The target was a UspA domain protein from Halalkalicoccus, possibly one domain of a longer chain: MQILVPIDGSGSSFDALRFGVEFARGFDADLAVVHFAAERTEATDDLFERARGEIRDGGLEADPELIETDVVTESGAARKVGERIVSLARERGYDHVVMGRATSGRLERFVVGSASEAVVEESDLPVTLIP

The starting binder was an antibody Fv with a heavy and a light chain: VH: QVQLQESGPGLVAPSQSLSITCTVSGFSLTDYFINWVRQPPGKGLEWLGMILRGGFTLYNSALKSRLSISKDNSKSQVFLKMNSLHTDDTARYYCARTIGRKGFYWGQGTTVTVSS VL: DIVLTQSPASLSASVGETVTITCRASGNIKKYLAWYQQKQGKSPQLLVYYANKLADGVPSRFSGSGSGTQYSLKINSLQPDDFGSYYCQHLFFTTTFGGGTKLEIK

Predicted structure:
């Protein structure tokens, strides 16, 4: 069983990460943590350090992965990231997606809430949204 | 030896609230999920909700507005509260420990009758 | 939310017969399905998990099968102790149960 948690640094994405860690441990499931960006930056490294902290505090081991994609720079990026989450889950055989129902508050960053709407609309893929 | 023991009020009047306590032994609530399930007389099993080790809760969507699950790890107790009772809430109530992806390990259950 | 439809709702059979109980899911549940036996007045007991794996101590005359939306529990060579109710369960984040099948021994 593999559970996918997309993160973007928002409070809601980190609430989803904490939930996903708890659930993965309790169900003896694997956790995959991903971030979508055009390139790796210092902000990516900071995000991953925070994510590793949460994963260790929850008593699990997983390394966050950067998924490089230009869709984050395009018009309609939120929906396109949602579509990419679905395609990634199909390619890698993830069984469930846990993600934040993010609120807008990051003008330079991709809004996870819009991505979560796209994932729900597109999918026979099970999704849990954390408020 | 793993045990789960439910303790409830037995008889409750309609419109009141139900409170049931699940006391566990042989394991720690910091290590396992606990579920609540009910079974009306002569009928099937209905999952009510669960509480994760760290306190996150999930509920049956049809009953969510009336349910609350909480716990006290130091007392090895999990609590189910259900508001606005109807006679249709008459059932045997179980707490159960999740066994990874395999299923549940069940308590004995306690019967609650909702009647005037 | 996934809905599980069990059939038949009740079944009568003789000792020594083979019976099959089915569970249909409203969507693909990827074999995250368990089967329970419940005898009157007792708690449910796990028989099968992950669609086809026997729980510890369960006789090999019980077997589970299925994938996607269609699942079955088969009981070979029925014994008097096998009568009772049978439930399928989908266990993944939230949990649902099938409506049950009452097995009566003639």

The site centred on a target helix carrying R18, F19, E22, F23, R25, G26 and F27, followed by D28 in a loop. Beside it lay the target's strand residues I3, H96, V98 and T128 and loop residues M1 and D95. Heavy CDR-H1 and CDR-H2 lay along the helix, CDR-H3 met its end, and light CDR-L3 reached both helix and strands.

Binder residues are labelled heavy or light and numbered sequentially along each chain, without an antibody numbering scheme. All structures, and all judgments of whether binding rose, fell or held, were computed rather than measured. Each variant was made from and compared with the best design so far, called the reference.

## Variant 1: light K30F

Light K30, in CDR-L1, only grazed target D95 before it was changed to phenylalanine. The variant ranked lower, and the starting design remained the reference. The new side chain could not be placed reliably, so its contacts offered no explanation. One possibility is that a positive charge suited this acidic neighbourhood better than an aromatic ring.

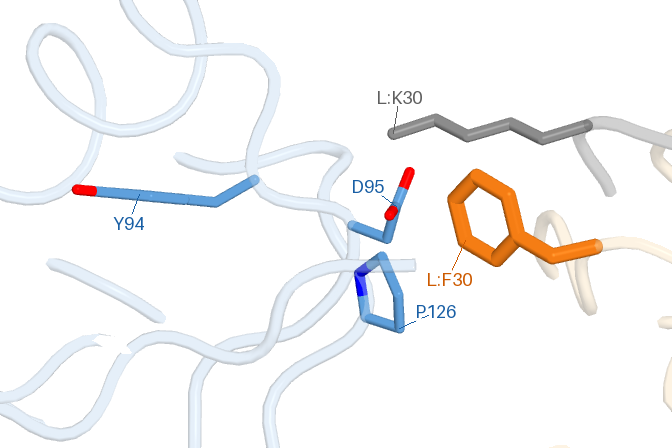
Light K30F is shown with the old side chain in gray, the new one in orange, and target Y94, D95 and P126 in blue. The close-ups each come from a single predicted structure, whose polar contacts are dashed; only those that persist from model to model count as bonds in the text.

## Variant 2: heavy T98N

Asparagine replaced heavy T98, a CDR-H3 residue that rested against target F27. Computed binding was about the same, and threonine stayed. The asparagine hardly reached the ring, which suggests that the original contact contributed little.

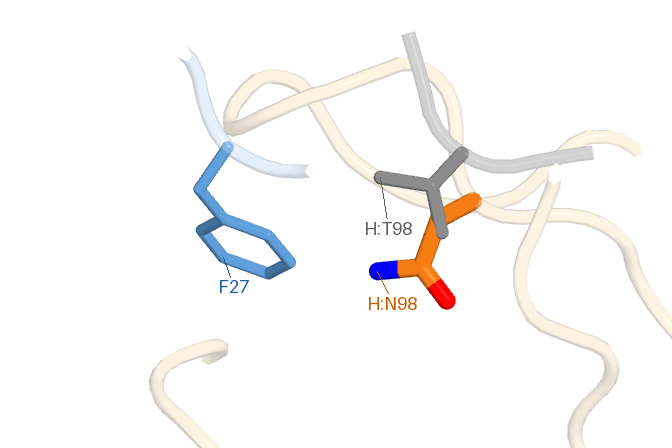
Heavy T98N is shown beside target F27.

## Variant 3: heavy R53F

Heavy R53, in CDR-H2, hydrogen-bonded to the backbone of target E22 and lay against target R25, bringing like charges together. With phenylalanine in its place, the design was predicted to bind better and became the reference.

The ring packed against target E22 and R25. Elsewhere, heavy D31 gained a salt bridge to target R25, while heavy L52 lost contact with target F23. The likely benefit was relief of charge repulsion, with a flat surface left to cover the hydrocarbon parts of the target's charged side chains.

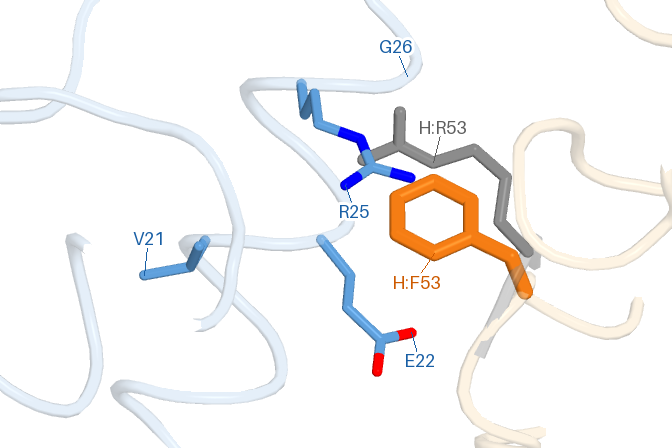
Heavy R53F is shown with target V21, E22, R25 and G26.

## Variant 4: heavy G100L

Heavy G100, in CDR-H3, made only glancing contact with target G26 and F27. Changing it to leucine left the ranking essentially unchanged, and the mutation was not kept. Leucine packed against target F27 and D28, and light F92 reached target F23. However, the heavy D31 salt bridge disappeared, as did the contact of heavy R101 with target M1. Gains and losses may have cancelled.

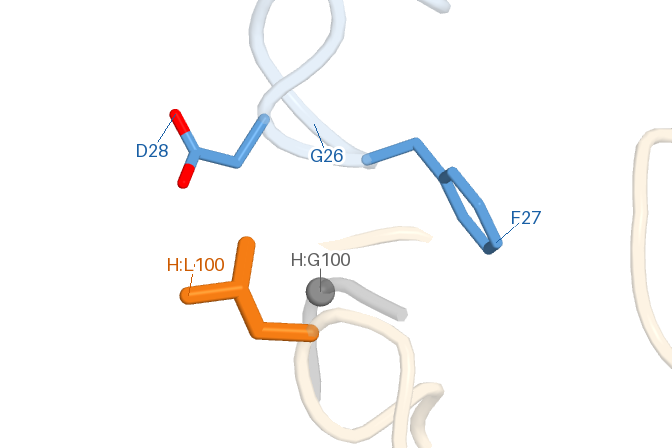
Heavy G100L is shown near target G26, F27 and D28.

## Variant 5: heavy D31S

This mutation put serine in place of heavy D31, the CDR-H1 residue salt-bridged to target R25. The variant ranked about level with the reference, which was retained. Serine scarcely touched the arginine, so the bridge appeared dispensable. Charge pairs can be worth little because both partners give up favorable interactions with water to form them.

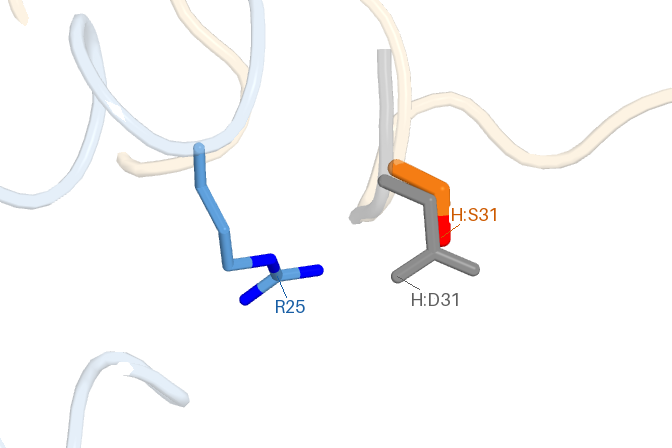
Heavy D31S is shown beside target R25.

## Variant 6: heavy G54N

Heavy G54, in CDR-H2, used its backbone to hydrogen-bond to target E22. When it became asparagine, computed binding went down, so glycine stayed.

Asparagine kept that bond, added another to target E22 and packed against it. Heavy F53 also gained a backbone hydrogen bond to that glutamate, while heavy D31 lost its seemingly dispensable bridge. These contacts did not explain the decline. Loop strain or the cost of stripping water from the amide might have contributed.

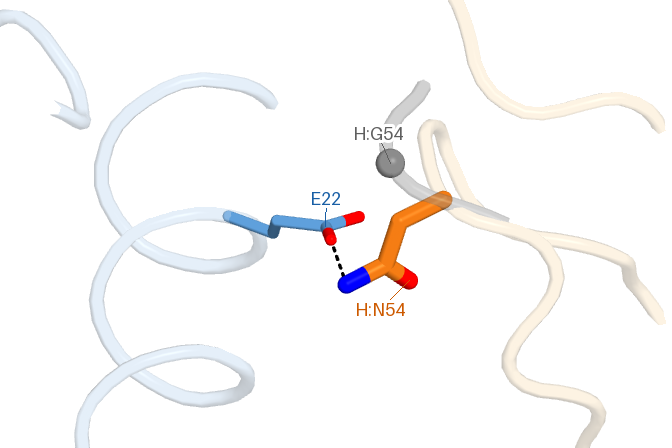
Heavy G54N is shown with target E22.

## Variant 7: heavy F56A

Heavy F56, in CDR-H2, lay across target R18, F19 and E22 and was cut back to alanine. The variant was predicted to bind more weakly and was set aside. Alanine touched only target F19. The loss of broad ring packing along the helix probably outweighed a new backbone hydrogen bond from heavy F53 to target E22.

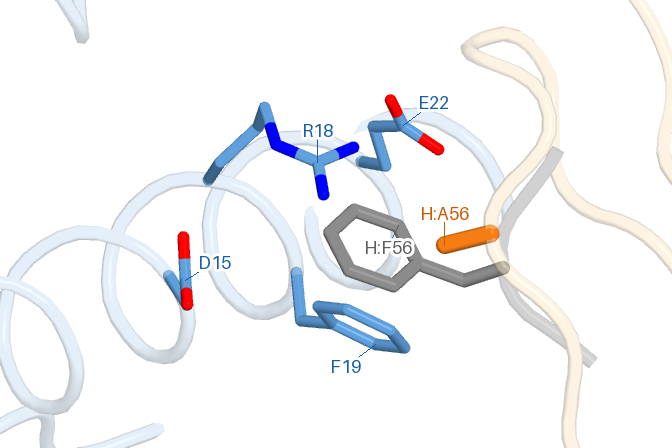
Heavy F56A is shown with target D15, R18, F19 and E22.

## Variant 8: heavy D31R

Arginine reversed the charge of heavy D31, the salt-bridge partner of target R25. Predicted binding held roughly steady, and the reference stood. The new side chain placed a positive charge near target R25 without an evident penalty. Together with the serine result, this suggested that charge mattered little at heavy position 31, perhaps because water screened it.

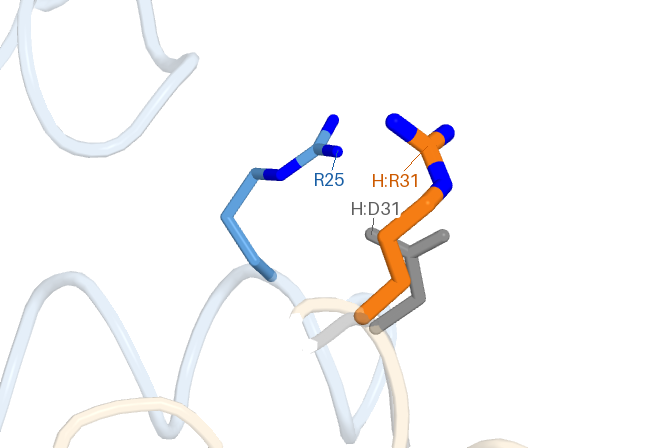
Heavy D31R is shown next to target R25.

## Variant 9: heavy R101K

Heavy R101, in CDR-H3, lay against target M1 and F27 and hydrogen-bonded to the backbone of target D28. Exchanging it for lysine was predicted to boost binding, and the mutation joined heavy R53F in the reference.

Lysine kept only the packing with target F27. Heavy M50 and L52 gained contact with target F23, and light K30 with target D95, while the heavy D31 bridge and the contact of heavy T98 with target F27 were lost. The slimmer side chain may have let the wider interface settle more favorably.

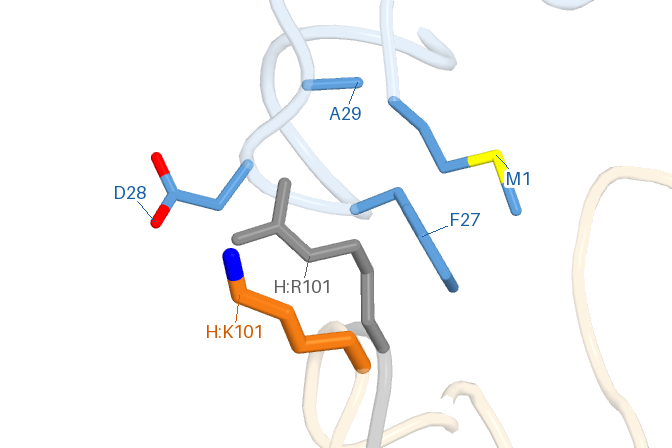
Heavy R101K is shown with target M1, F27, D28 and A29.

## Variant 10: heavy G54E + heavy G100K

Heavy G54, bonded through its backbone to target E22, became glutamate, and heavy G100, which skimmed target G26 and F27, became lysine. The pair ranked higher, and both mutations entered the reference.

Heavy E54 preserved the backbone bond and packed against target E22 despite their like charges. Heavy K100 lay against target F27 and D28, and heavy F33 regained contact with target F27. Added packing and a positive charge near target D28 were plausible benefits, but this comparison could not divide the credit.

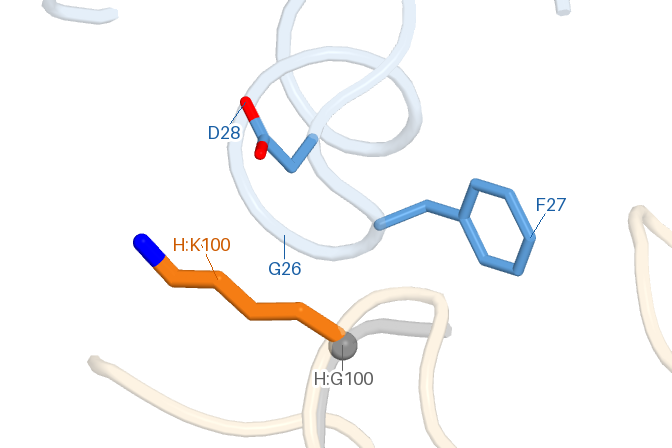
Heavy G100K is shown with target G26, F27 and D28.

## Variant 11: heavy E54N + light Y32F

Asparagine replaced heavy E54, which contacted target E22. Phenylalanine replaced light Y32, a CDR-L1 residue that packed against target M1 and F27 and hydrogen-bonded to the backbone of that methionine. The combination was predicted to bind worse, and neither mutation was kept.

Light F32 preserved the packing but, lacking the hydroxyl, lost the bond. Heavy N54 added a hydrogen bond to target E22, as in the lower-ranked variant 6. Either mutation, or both, could have caused the decline.

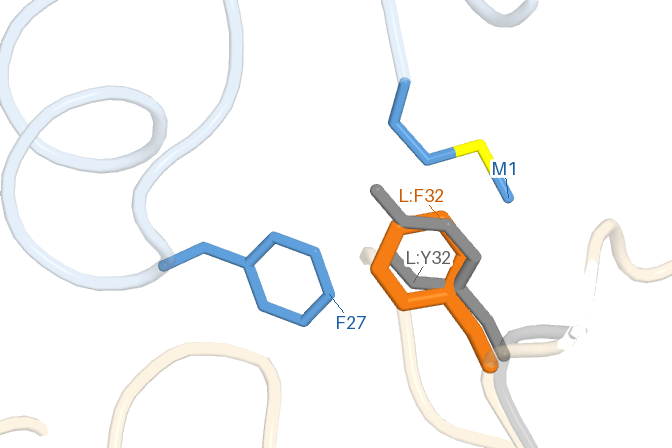
Light Y32F is shown beside target M1 and F27.

## Variant 12: heavy I34V

Heavy I34, in CDR-H1, had no consistent contact with the target and was shortened to valine. Computed binding hardly moved, leaving the reference in place. Valine did not engage the target either, and the antibody apparently tolerated the slightly smaller side chain.

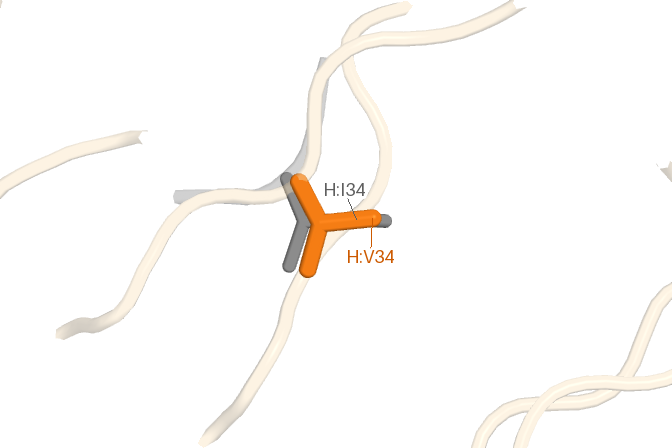
Heavy I34V is shown, with no target residue near enough to be drawn.

## Variant 13: heavy G55D + heavy F56L

In CDR-H2, aspartate replaced heavy G55, which made no lasting target contact, and leucine replaced heavy F56, which covered target R18, F19 and E22. The variant ranked far lower and was discarded.

Aspartate found no steady partner, while leucine touched the same residues as the ring had. Heavy F33 lost target F27. Heavy K101 lost the backbone bond to target F27 and salt bridge to target D28 that it made in the reference, bonding instead to the latter's backbone. Heavy L58 gained target T128. A change in one loop thus seemed to disturb others, although neither mutation could be singled out here.

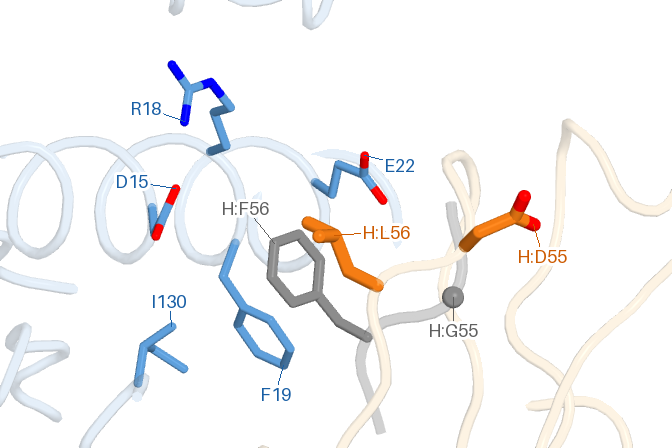
Heavy G55D + heavy F56L is shown with target D15, R18, F19, E22 and I130.

## Variant 14: heavy Y32S + light F93I

Heavy Y32, a CDR-H1 residue without a regular target partner, became serine. Light F93, nestled in CDR-L3 among target I3, F19, F23, H96, V98 and T128, became isoleucine. The design was predicted to bind about as well as the reference and did not replace it.

Isoleucine lost target V98 and T128 but kept the rest, and serine remained unengaged. Other contacts shifted, with heavy L58 reaching target T128 and light K30 bonding to the backbone of target G93. A smaller hydrophobic residue may have sufficed, though compensation elsewhere could not be excluded.

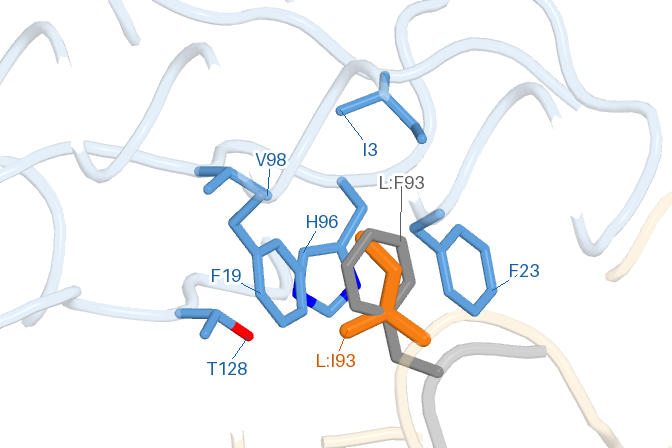
Light F93I is shown among target I3, F19, F23, H96, V98 and T128.

## Variant 15: heavy F56L

Heavy F56, spanning target R18, F19 and E22, was now changed to leucine alone. Computed binding went down sharply, and phenylalanine was retained.

Leucine touched only target F19. Heavy F33 again lost target F27, and heavy K101 traded its backbone bond to that residue for contacts with target D28. This mutation was therefore enough for a large decline like that of variant 13. Since alanine also fared poorly, the position probably needed the broad, flat shape of a ring as well as hydrophobicity.

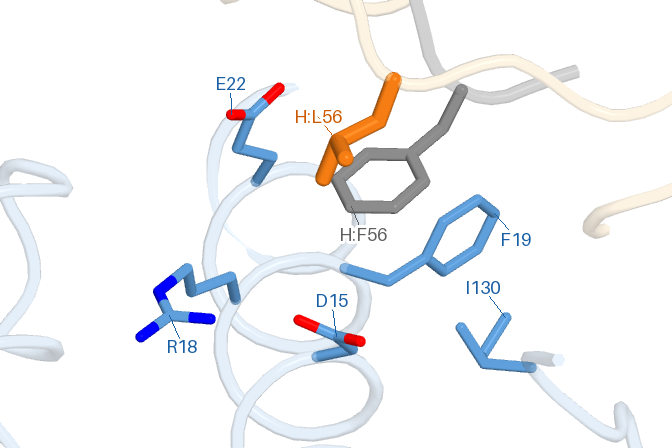
Heavy F56L is shown with target D15, R18, F19, E22 and I130.

## Variant 16: heavy K100M

Heavy K100, lying against target F27 and D28, was exchanged for methionine, which is similarly long but uncharged. The mutation was predicted to diminish binding and was dropped.

Methionine only brushed target G26, F27 and D28, and heavy F33 lost contact with target F27. Leucine had earlier packed here without improving on glycine. Both results fit the idea that lysine's charge near target D28 mattered more than filling the space.

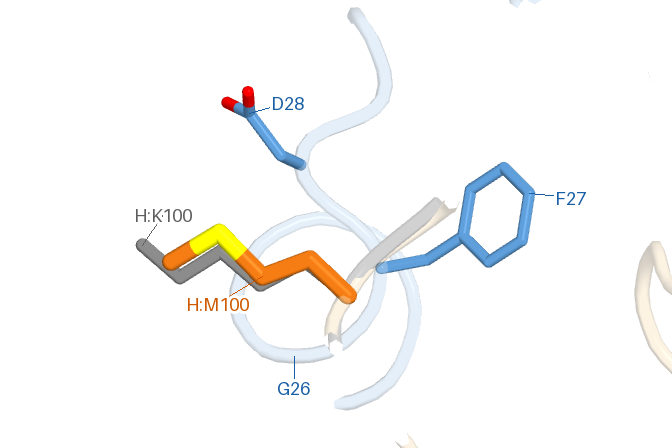
Heavy K100M is shown near target G26, F27 and D28.

## Variant 17: heavy E54N + heavy G55D

Heavy E54, packed against and backbone-bonded to target E22, became asparagine, while heavy G55, with no stable target contact, became aspartate. This variant ranked lower, so the reference was unchanged.

Asparagine again added a hydrogen bond to target E22, and aspartate made no steady contact, leaving the decline unexplained by contacts. Every variant carrying heavy N54 had ranked lower, which cast suspicion on it, but losing the flexible glycine next door might also have cost something.

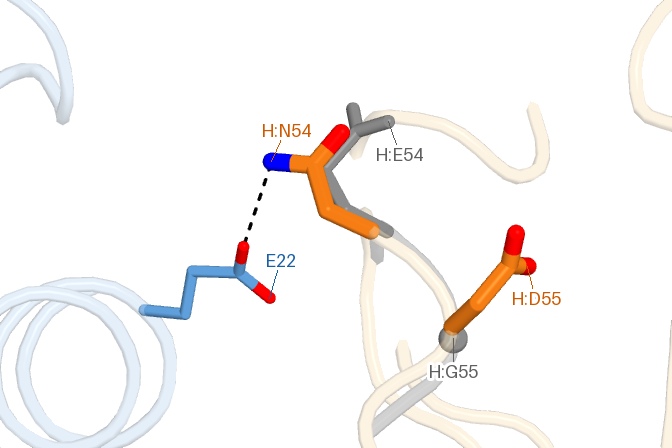
Heavy E54N + heavy G55D is shown beside target E22.

## The final design

The best design was variant 10, carrying heavy R53F + G54E + G100K + R101K with an unchanged light chain. It ranked far higher than the start, and its interface was predicted with confidence.

Its sequence was: VH: QVQLQESGPGLVAPSQSLSITCTVSGFSLTDYFINWVRQPPGKGLEWLGMILFEGFTLYNSALKSRLSISKDNSKSQVFLKMNSLHTDDTARYYCARTIKKKGFYWGQGTTVTVSS VL: DIVLTQSPASLSASVGETVTITCRASGNIKKYLAWYQQKQGKSPQLLVYYANKLADGVPSRFSGSGSGTQYSLKINSLQPDDFGSYYCQHLFFTTTFGGGTKLEIK

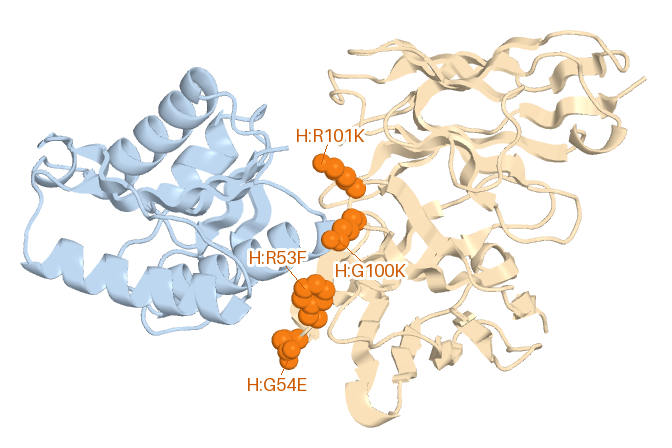
The whole final complex is shown with the target in pale blue, the binder in pale orange and the side chains that differ from the start as orange spheres.

## What this target wanted from a binder

The predictions favored hydrophobic cover over target F19, F23 and F27. Heavy F33, M50, L52, F56 and L58 supplied it together with light Y32, L91, F92 and F93, though most of these were never varied. The clearest preference was for an aromatic ring at heavy 56, whereas light 93 tolerated isoleucine in a paired change.

Around that core, the predictions favored phenylalanine over arginine at heavy 53 beside target R25, lysines at heavy 100 and 101 near target F27 and D28, and lysine at light 30 near target D95. Glutamate at heavy 54 and the hydroxyl of light Y32 belonged to the best design, but neither was tested alone.

The choices to avoid, by these predictions, were alanine or leucine at heavy 56, asparagine at heavy 54, methionine at heavy 100 and phenylalanine at light 30. A salt bridge from heavy 31 made little difference, and an extra hydrogen bond to target E22 did not by itself mean better computed binding.